The target is High affinity cGMP-specific 3',5'-cyclic phosphodiesterase 9, from Eumetazoa; the sequence shown may be only one domain of it.

Target sequence: MATKIIYFVVDGKNEQAEFRSDDFSDDLKETFRSAAEAGPHDILKLYNVKGNLVNISPRLPENTPQTRYKLEVVATQCNGTELGVDFSAIEAR

Starting antibody Fv, heavy chain H: and light chain L:, each numbered sequentially from its first residue: VH: EVQLVESGGGLVQPKGSLKLSCAASGFTFKDDIMNWVRQAPGKGLEWVARIVILRNGAVTYYADSVKDRFTISRDDSQSMLYLQMNNLKTEDTAMYYCVRRNFDYWGQGTSVTVSS VL: DIQMTQSPASLSASVGETVTITCRASGNIGDDLAWFQQKQGKSPQLLVYNGDGLADGVPSRFSGSGSGTQYSLKINSLQPEDFGSYYCQHTLNFPLTFGGGTKLEIK

This is the structural model for those sequences.
Amino acid sequence: MATKIIYFVVDGKNEQAEFRSDDFSDDLKETFRSAAEAGPHDILKLYNVKGNLVNISPRLPENTPQTRYKLEVVATQCNGTELGVDFSAIEAR
Amino acid sequence: EVQLVESGGGLVQPKGSLKLSCAASGFTFKDDIMNWVRQAPGKGLEWVARIVILRNGAVTYYADSVKDRFTISRDDSQSMLYLQMNNLKTEDTAMYYCVRRNFDYWGQGTSVTVSS
Amino acid sequence: DIQMTQSPASLSASVGETVTITCRASGNIGDDLAWFQQKQGKSPQLLVYNGDGLADGVPSRFSGSGSGTQYSLKINSLQPEDFGSYYCQHTLNFPLTFGGGTKLEIK
Repeated sequence: MATKIIYFVVDGKNEQAEFRSDDFSDDLKETFRSAAEAGPHDILKLYNVKGNLVNISPRLPENTPQTRYKLEVVATQCNGTELGVDFSAIEAR
Repeated sequence: EVQLVESGGGLVQPKGSLKLSCAASGFTFKDDIMNWVRQAPGKGLEWVARIVILRNGAVTYYADSVKDRFTISRDDSQSMLYLQMNNLKTEDTAMYYCVRRNFDYWGQGTSVTVSS
Repeated sequence: DIQMTQSPASLSASVGETVTITCRASGNIGDDLAWFQQKQGKSPQLLVYNGDGLADGVPSRFSGSGSGTQYSLKINSLQPEDFGSYYCQHTLNFPLTFGGGTKLEIK
């Protein structure tokens, strides 16, 4: 499967992530969540250079270090933000 | 040339425990995502568990039917995937498959029978 | 959790026929859908990923289609080696649930 590199910025830090075209959307989201040090219930929003919201999925267009996506973390207040939280409850909503 | 070889299946009594192993070769196992999938005799497929390696550790996912009883783990130095199964029930009787990343390679399976 | 409802549960067809198997998700899965073939006594094999992508080595007589909550696997001009069981699976989020399967038998 073809490998992509996605360049993005989160909290003013330049980042990059490598993934394959057949990777699962939730695995990509977890990669972004890890890079952002976001909580398990935080909402991730990804914007292109034009400021348009783009979908976090394996079909995400490749970009360059000069055209970084902006990753925004929208914090949520939830009781299950610490150890012992079932990660399977994080995704669907 | 990718190979996934499961082992450790067998006959076990209800409430017993069993540890399945999967030996991986022919690809870079370190940091790759891995799954367990099972199939009860004459029935369909059920995803059981997934392990994802991130910069700061592993994230594990489980089907509700096995949560708190099964633990997926790995040893990247030996290219081994594991499934620790505790408090086994008769409905856990199945062929258990080791499955790579995005379900593109499946092992041949190891059979688990839970019976009094 | 997203449930996958697969139909039909079984299907009889002759070599040379075209068949369609369907899968319905309980919610929008955004083309995060895979199809698998399992021949009797063998492990499953990936046929289709991302709704319509053919896995390496899969004959072009197989095609995936659909969007949103409804997806189909079409097999044109059935061959003897196509008989077996077929499963869909959503890959949007966890748990990764499979459809109940379709057994494709020779008529």

Structures and effects alike are computed, the effects being scores from a structure prediction model, and no experiment has confirmed any of them.

Step 1 makes the mutation H:V52H, in CDR-H2. The modelled interface improves greatly, and the mutant becomes the current lead. The model cannot place the starting antibody on the target with any confidence, so H:Val52 has no contacts to compare. In the new pose H:His52 hydrogen-bonds to target Asp26 and Glu30 and rests against Glu30. A likely reason is polarity: histidine can hydrogen-bond to acidic side chains, and valine cannot.

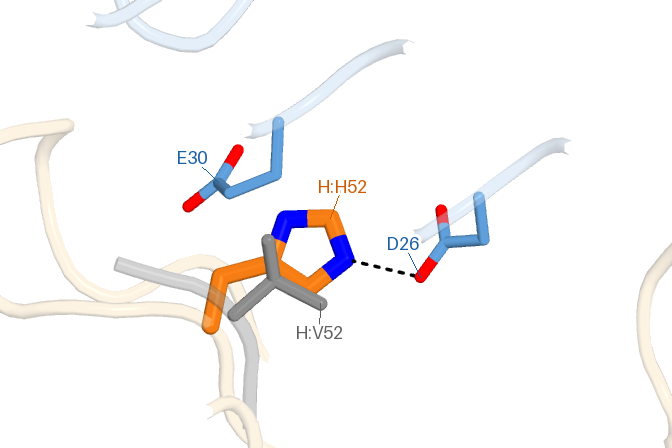
H:V52H beside target Asp26 and Glu30, with the old side chain in gray, the new one in orange and the target's residues in blue; the old binder is laid onto the new pose. Here and below, any dashes link polar atoms that lie close in one sampled model; the text counts only contacts that most of the models share.

Step 2 combines H:N102D/H:F103D in CDR-H3 with L:Y49F in the light-chain framework. The variant strongly underperforms the current lead in silico, and none of the three is kept. In the lead, H:Asn102 hydrogen-bonds to the side chain and backbone of target Asp22 and touches Asp22 and Phe24. H:Phe103 lies against Phe24, while L:Tyr49 covers Met1, Ser21 and Asp22 and hydrogen-bonds to Ser21. The variant has no reliable pose, so its new contacts cannot be read. Placing two more acids near Asp22 probably adds repulsion, though the three effects cannot be separated.

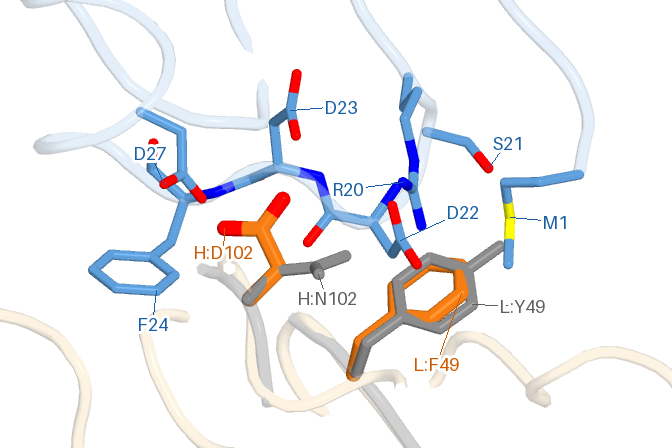
H:N102D and L:Y49F near target Met1, Arg20, Ser21, Asp22, Asp23, Phe24 and Asp27, with the variant laid onto the earlier design's pose.

Step 3 is a single mutation in CDR-H3, H:R101K. It is predicted to bind much worse, and the current lead stands. H:Arg101 forms a salt bridge with target Asp23 and lies along Arg20, despite the like charge there. With lysine, the model no longer settles on a placement. Since lysine is also positive, charge alone does not seem to be enough; arginine's larger, more polar end group may matter.

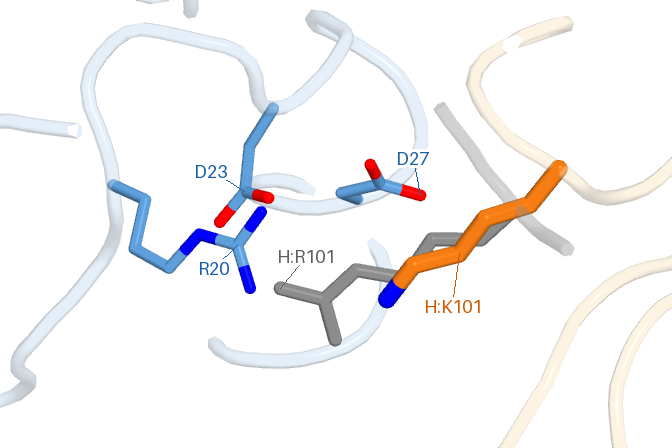
H:R101K near target Arg20, Asp23 and Asp27.

Step 4 pairs H:N56K in CDR-H2 with L:D32W in CDR-L1. Affinity is expected to fall sharply, so the lead is unchanged. H:Asn56 hydrogen-bonds to the side chain and backbone of target Glu30 and sits against Glu30, Arg33 and Ser34. L:Asp32 makes only marginal contact with Ser25 and Pro58. Neither replacement has a trustworthy pose. Both new side chains are much larger than the old ones, which may crowd the interface, but the pair does not show which one does the damage.

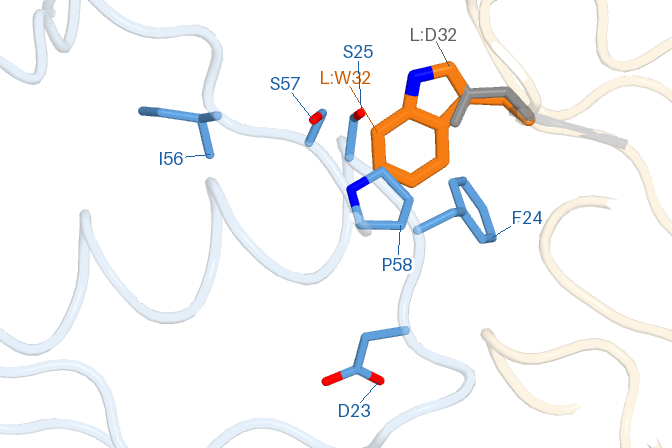
L:D32W near target Asp23, Phe24, Ser25, Ile56, Ser57 and Pro58, with the variant laid onto the earlier design's pose.

Step 5 returns to CDR-H3 with H:N102L/H:F103Y and adds L:D56N in CDR-L2. By the score the variant is far inferior, and the lead is kept. The lead's H:Asn102 bonds to Asp22 and H:Phe103 contact with Phe24 are both at stake, as is L:Asp56, which touches target Met1 and hydrogen-bonds to its backbone. No dependable pose survives to show what replaces them. Leucine cannot hydrogen-bond to Asp22 through its side chain, which is one plausible cost among three changes.

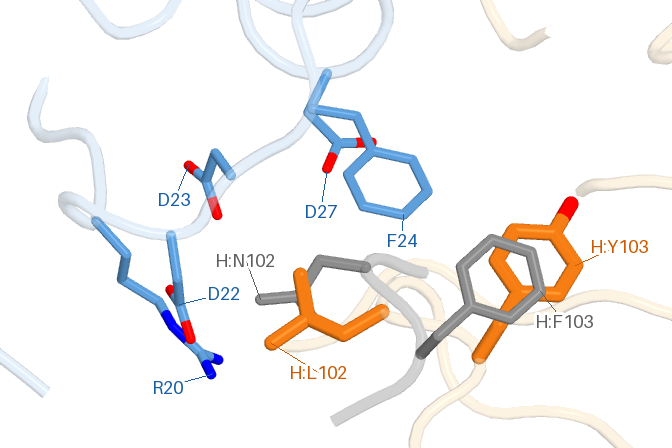
H:N102L and H:F103Y near target Arg20, Asp22, Asp23, Phe24 and Asp27.

Step 6 changes three CDR-H3 residues at once, H:R100E/H:R101P/H:F103Y. The modelled interface deteriorates badly, and the current lead remains. H:Arg100 is listed only as a like charge near target Arg20. H:Arg101 shares that clash but also holds the Asp23 salt bridge, and H:Phe103 meets Phe24. The variant cannot be placed with confidence. Proline has no charge with which to hold Asp23, a probable loss, although the other two mutations may contribute.

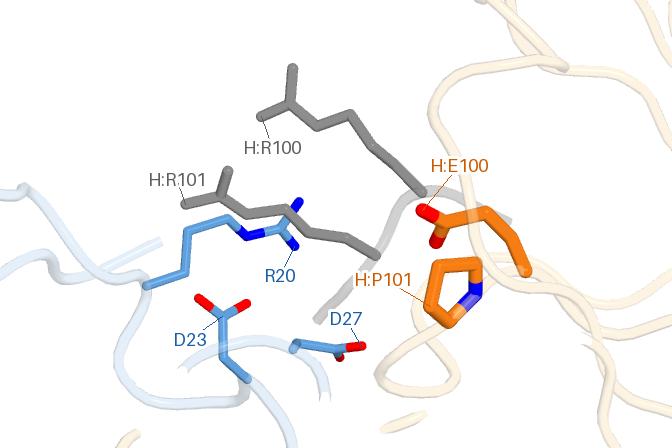
H:R101P and H:R100E near target Arg20, Asp23 and Asp27.

Step 7 joins H:N56K in CDR-H2 to H:N102K in CDR-H3. The pair is predicted to bind much worse than the current lead, which carries on unaltered. Both asparagines hydrogen-bond to an acid's side chain and backbone, H:Asn56 at target Glu30 and H:Asn102 at Asp22. Lysine might look suited to such acidic neighbors, yet the model finds no firm pose for the variant. The contacts do not explain why; the extra length of lysine is one possibility.

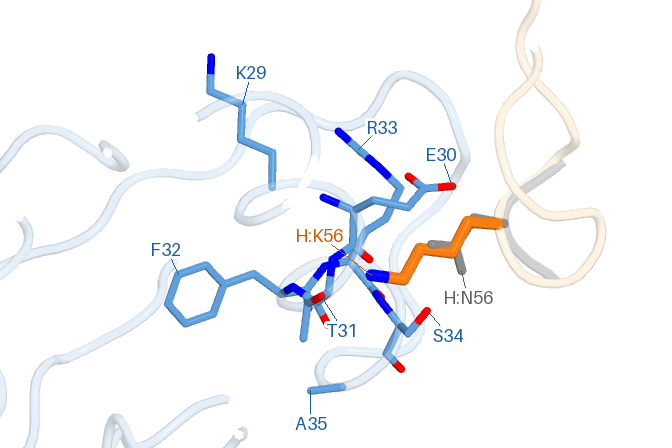
H:N56K near target Lys29, Glu30, Thr31, Phe32, Arg33, Ser34 and Ala35, with the variant laid onto the earlier design's pose.

Step 8 tests position 56 by itself with H:N56Y. In silico it falls far short of the lead, and asparagine stays. That asparagine bonds to the side chain and backbone of target Glu30 and nestles against Glu30, Arg33 and Ser34; the tyrosine variant gives no confident placement. Tyrosine can still hydrogen-bond, so its bulk is the likelier problem, which would also fit the lysine results here.

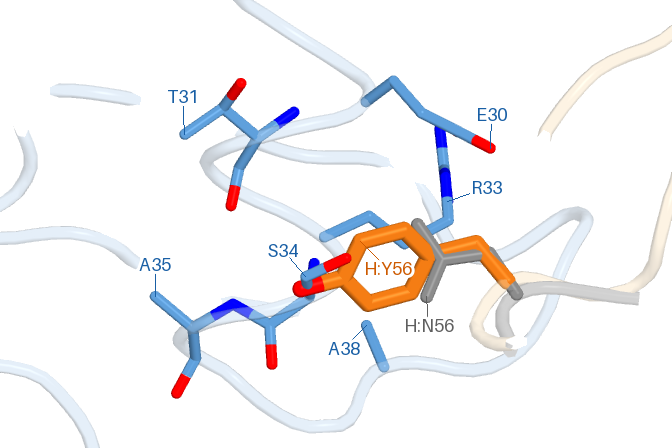
H:N56Y near target Glu30, Thr31, Arg33, Ser34, Ala35 and Ala38, with the variant laid onto the earlier design's pose.

Step 9 puts two aromatic residues into CDR-H3, H:R101Y/H:F103W. Predicted affinity drops steeply, and the lead does not change. H:Arg101 supplies the salt bridge to target Asp23 and the contact with Arg20, while H:Phe103 covers Phe24. Once more the pose is lost. Tyrosine has no positive charge to offer Asp23, which probably hurts; what the tryptophan does cannot be told apart.

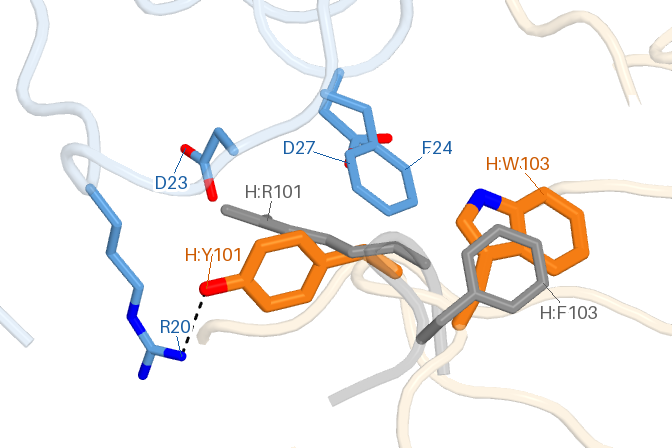
H:R101Y and H:F103W near target Arg20, Asp23, Phe24 and Asp27.

Step 10 spans both chains with H:R101V in CDR-H3, L:Y49S in the framework and L:N50K in CDR-L2. The score puts it far below the current lead, which is retained. Besides the H:Arg101 salt bridge to Asp23 and the L:Tyr49 contacts with Met1, Ser21 and Asp22, the step disturbs L:Asn50, which hydrogen-bonds to the backbone of target Ser21 and Asp23 and rests on Pro58. The variant has no reliable pose. Valine removes a charge and serine removes an aromatic ring, both plausible losses, but their shares are unknown.

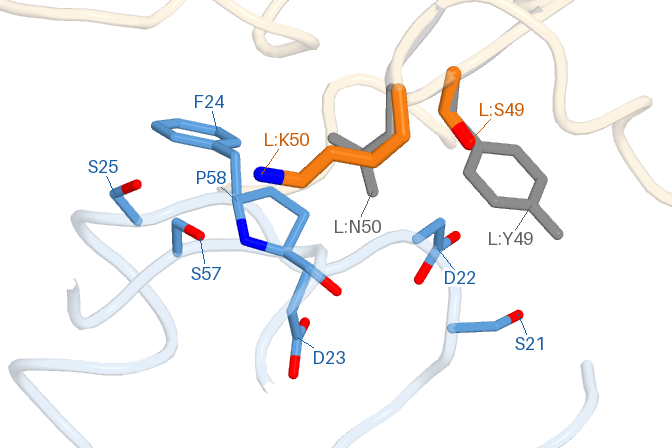
L:N50K and L:Y49S near target Ser21, Asp22, Asp23, Phe24, Ser25, Ser57 and Pro58, with the variant laid onto the earlier design's pose.

Step 11 makes one mutation in CDR-L3, L:F94Y. It is expected to reduce affinity greatly, and the lead keeps its phenylalanine. Here the model does give a pose, somewhat shifted. L:Phe94 lies against target Asp26, whereas L:Tyr94 only grazes it. L:Leu96 also loses its contact with Phe24. New hydrogen bonds from the H:Arg55 backbone to Ser34 and from H:Asn102 to Asp23 do not compensate. The added hydroxyl evidently finds no useful partner, though this hardly accounts for so large a drop.

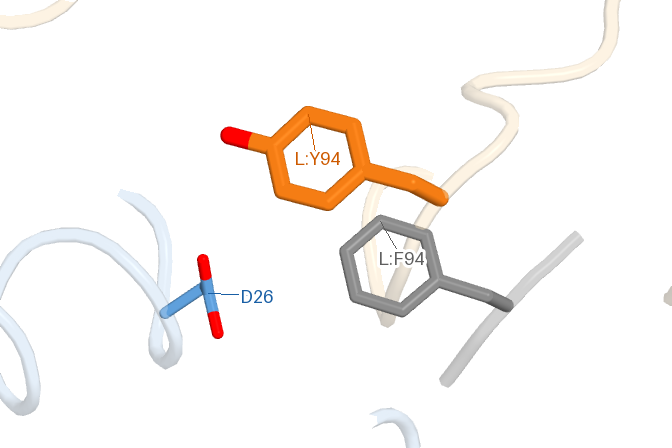
L:F94Y near target Asp26.

Step 12 combines H:N102S/H:F103L in CDR-H3. The variant outperforms the current lead in silico, and both mutations are carried forward. H:Ser102 keeps a hydrogen bond to the side chain of target Asp22 and the contacts with Asp22 and Phe24, but gives up the bond to the Asp22 backbone. H:Phe103 touches Phe24, while H:Leu103 has no lasting contact. The pose shifts, and H:Asn56 gains a hydrogen bond to Thr31. Serine is small and still polar, which may be why it is tolerated beside Asp22; the source of the gain itself is unclear.

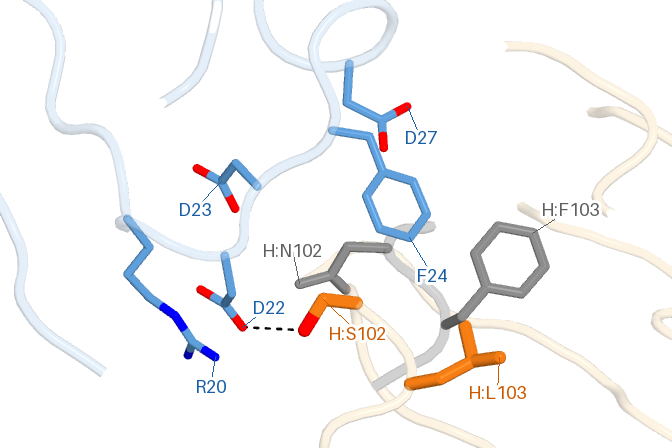
H:N102S and H:F103L near target Arg20, Asp22, Asp23, Phe24 and Asp27.

Step 13 brings together H:I33H in CDR-H1, H:R55T in CDR-H2 and L:Y49D in the framework. The modelled interface deteriorates, so the lead from step 12 stays. The antibody adopts a different pose. H:His33 keeps target Asp27 and adds Glu30, but H:Thr55 lacks the backbone hydrogen bond that H:Arg55 makes to Ser34. L:Asp49 trades the tyrosine's contacts with Met1, Ser21 and Asp22 for Phe24 and hydrogen bonds to the side chain and backbone of Ser25. Losing the aromatic ring at 49 may cost more than these bonds return, but the step does not isolate it.

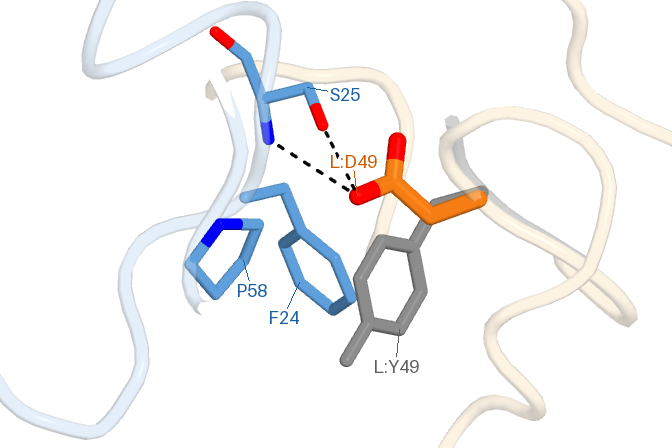
L:Y49D near target Phe24, Ser25 and Pro58, with the old binder laid onto the new pose.

Step 14 joins H:G57K in CDR-H2 to L:F94R/L:L96F in CDR-L3. The variant is superior by a wide margin in the score, and all three mutations enter the current lead. L:Phe94 has only slight contact with target Asp26 and Asp27; L:Arg94 lies against Asp26 and forms a salt bridge with it. L:Phe96 keeps Phe24 and adds Asp26. H:Lys57, like the glycine before it, has no steady contact. H:Leu54 now reaches Glu30 and Ser34, and H:Arg55 rests on Ser34, while H:His52 leaves Glu30 and H:Asn56 loses its bonds to Thr31 and Ser34. Opposite charges at L:94 and Asp26 offer a probable reason, though credit is shared among the three.

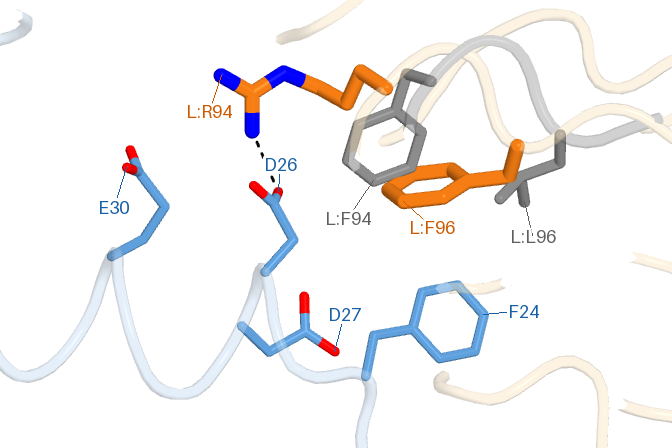
L:F94R and L:L96F near target Phe24, Asp26, Asp27 and Glu30.

Step 15 pairs H:R55K in CDR-H2 with L:F96L in CDR-L3. It is predicted to bind worse, and neither mutation is adopted. H:Arg55 hydrogen-bonds to the side chain of target Ser34, rests against it and forms a salt bridge with Glu37. H:Lys55 keeps the salt bridge but bonds only to the Ser34 backbone. L:Leu96 still touches Phe24 but not Asp26. Both replacements make fewer contacts, a reasonable explanation, with the two effects unseparated.

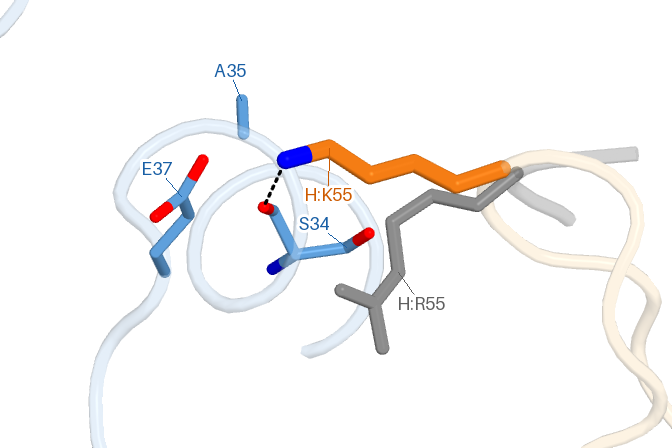
H:R55K near target Ser34, Ala35 and Glu37.

The best design overall is therefore the lead from step 14, predicted to bind far better than the start. It carries H:V52H/H:G57K/H:N102S/H:F103L and L:F94R/L:L96F.

Final sequence: VH: EVQLVESGGGLVQPKGSLKLSCAASGFTFKDDIMNWVRQAPGKGLEWVARIHILRNKAVTYYADSVKDRFTISRDDSQSMLYLQMNNLKTEDTAMYYCVRRSLDYWGQGTSVTVSS VL: DIQMTQSPASLSASVGETVTITCRASGNIGDDLAWFQQKQGKSPQLLVYNGDGLADGVPSRFSGSGSGTQYSLKINSLQPEDFGSYYCQHTLNRPFTFGGGTKLEIK

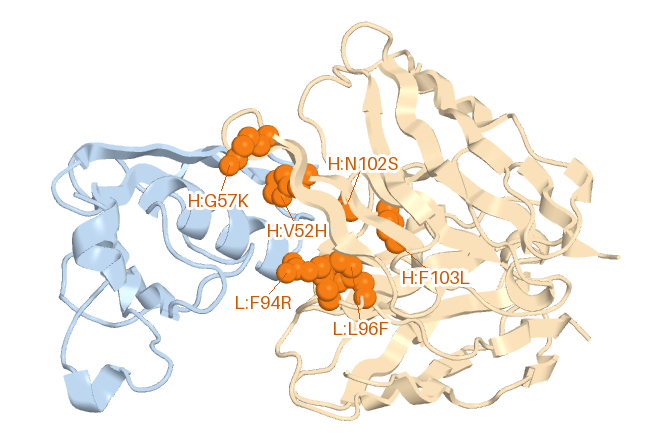
The whole final complex, with the target in pale blue, the binder in pale orange and the side chains that differ from the start as orange spheres.

This target presents a largely acidic surface, and the predictions favor a binder that meets it with well-placed arginines. H:Arg101 pairs with target Asp23, and lysine alone fails there, so arginine itself is favored. H:Arg55 pairs with Glu37 and L:Arg94 with Asp26; both look valuable, though their evidence comes from combined mutations. At H:52, histidine is clearly preferred to valine. H:102 appears to want a small, neutral, polar residue facing Asp22, since aspartate, leucine and lysine all appear in failed combinations. L:Tyr49 and L:Phe96 seem best kept aromatic, against Met1, Ser21 and Asp22 and against Phe24 and Asp26 respectively. Target Arg20 and Arg59 are met by binder aspartates, H:Asp104 for the first and L:Asp31 and L:Asp52 for the second; these were never varied, but keeping them is sensible. The predictions advise against bulk at H:56, even though its asparagine has no listed contact in the final pose, and against assuming that any positive charge can stand in for arginine.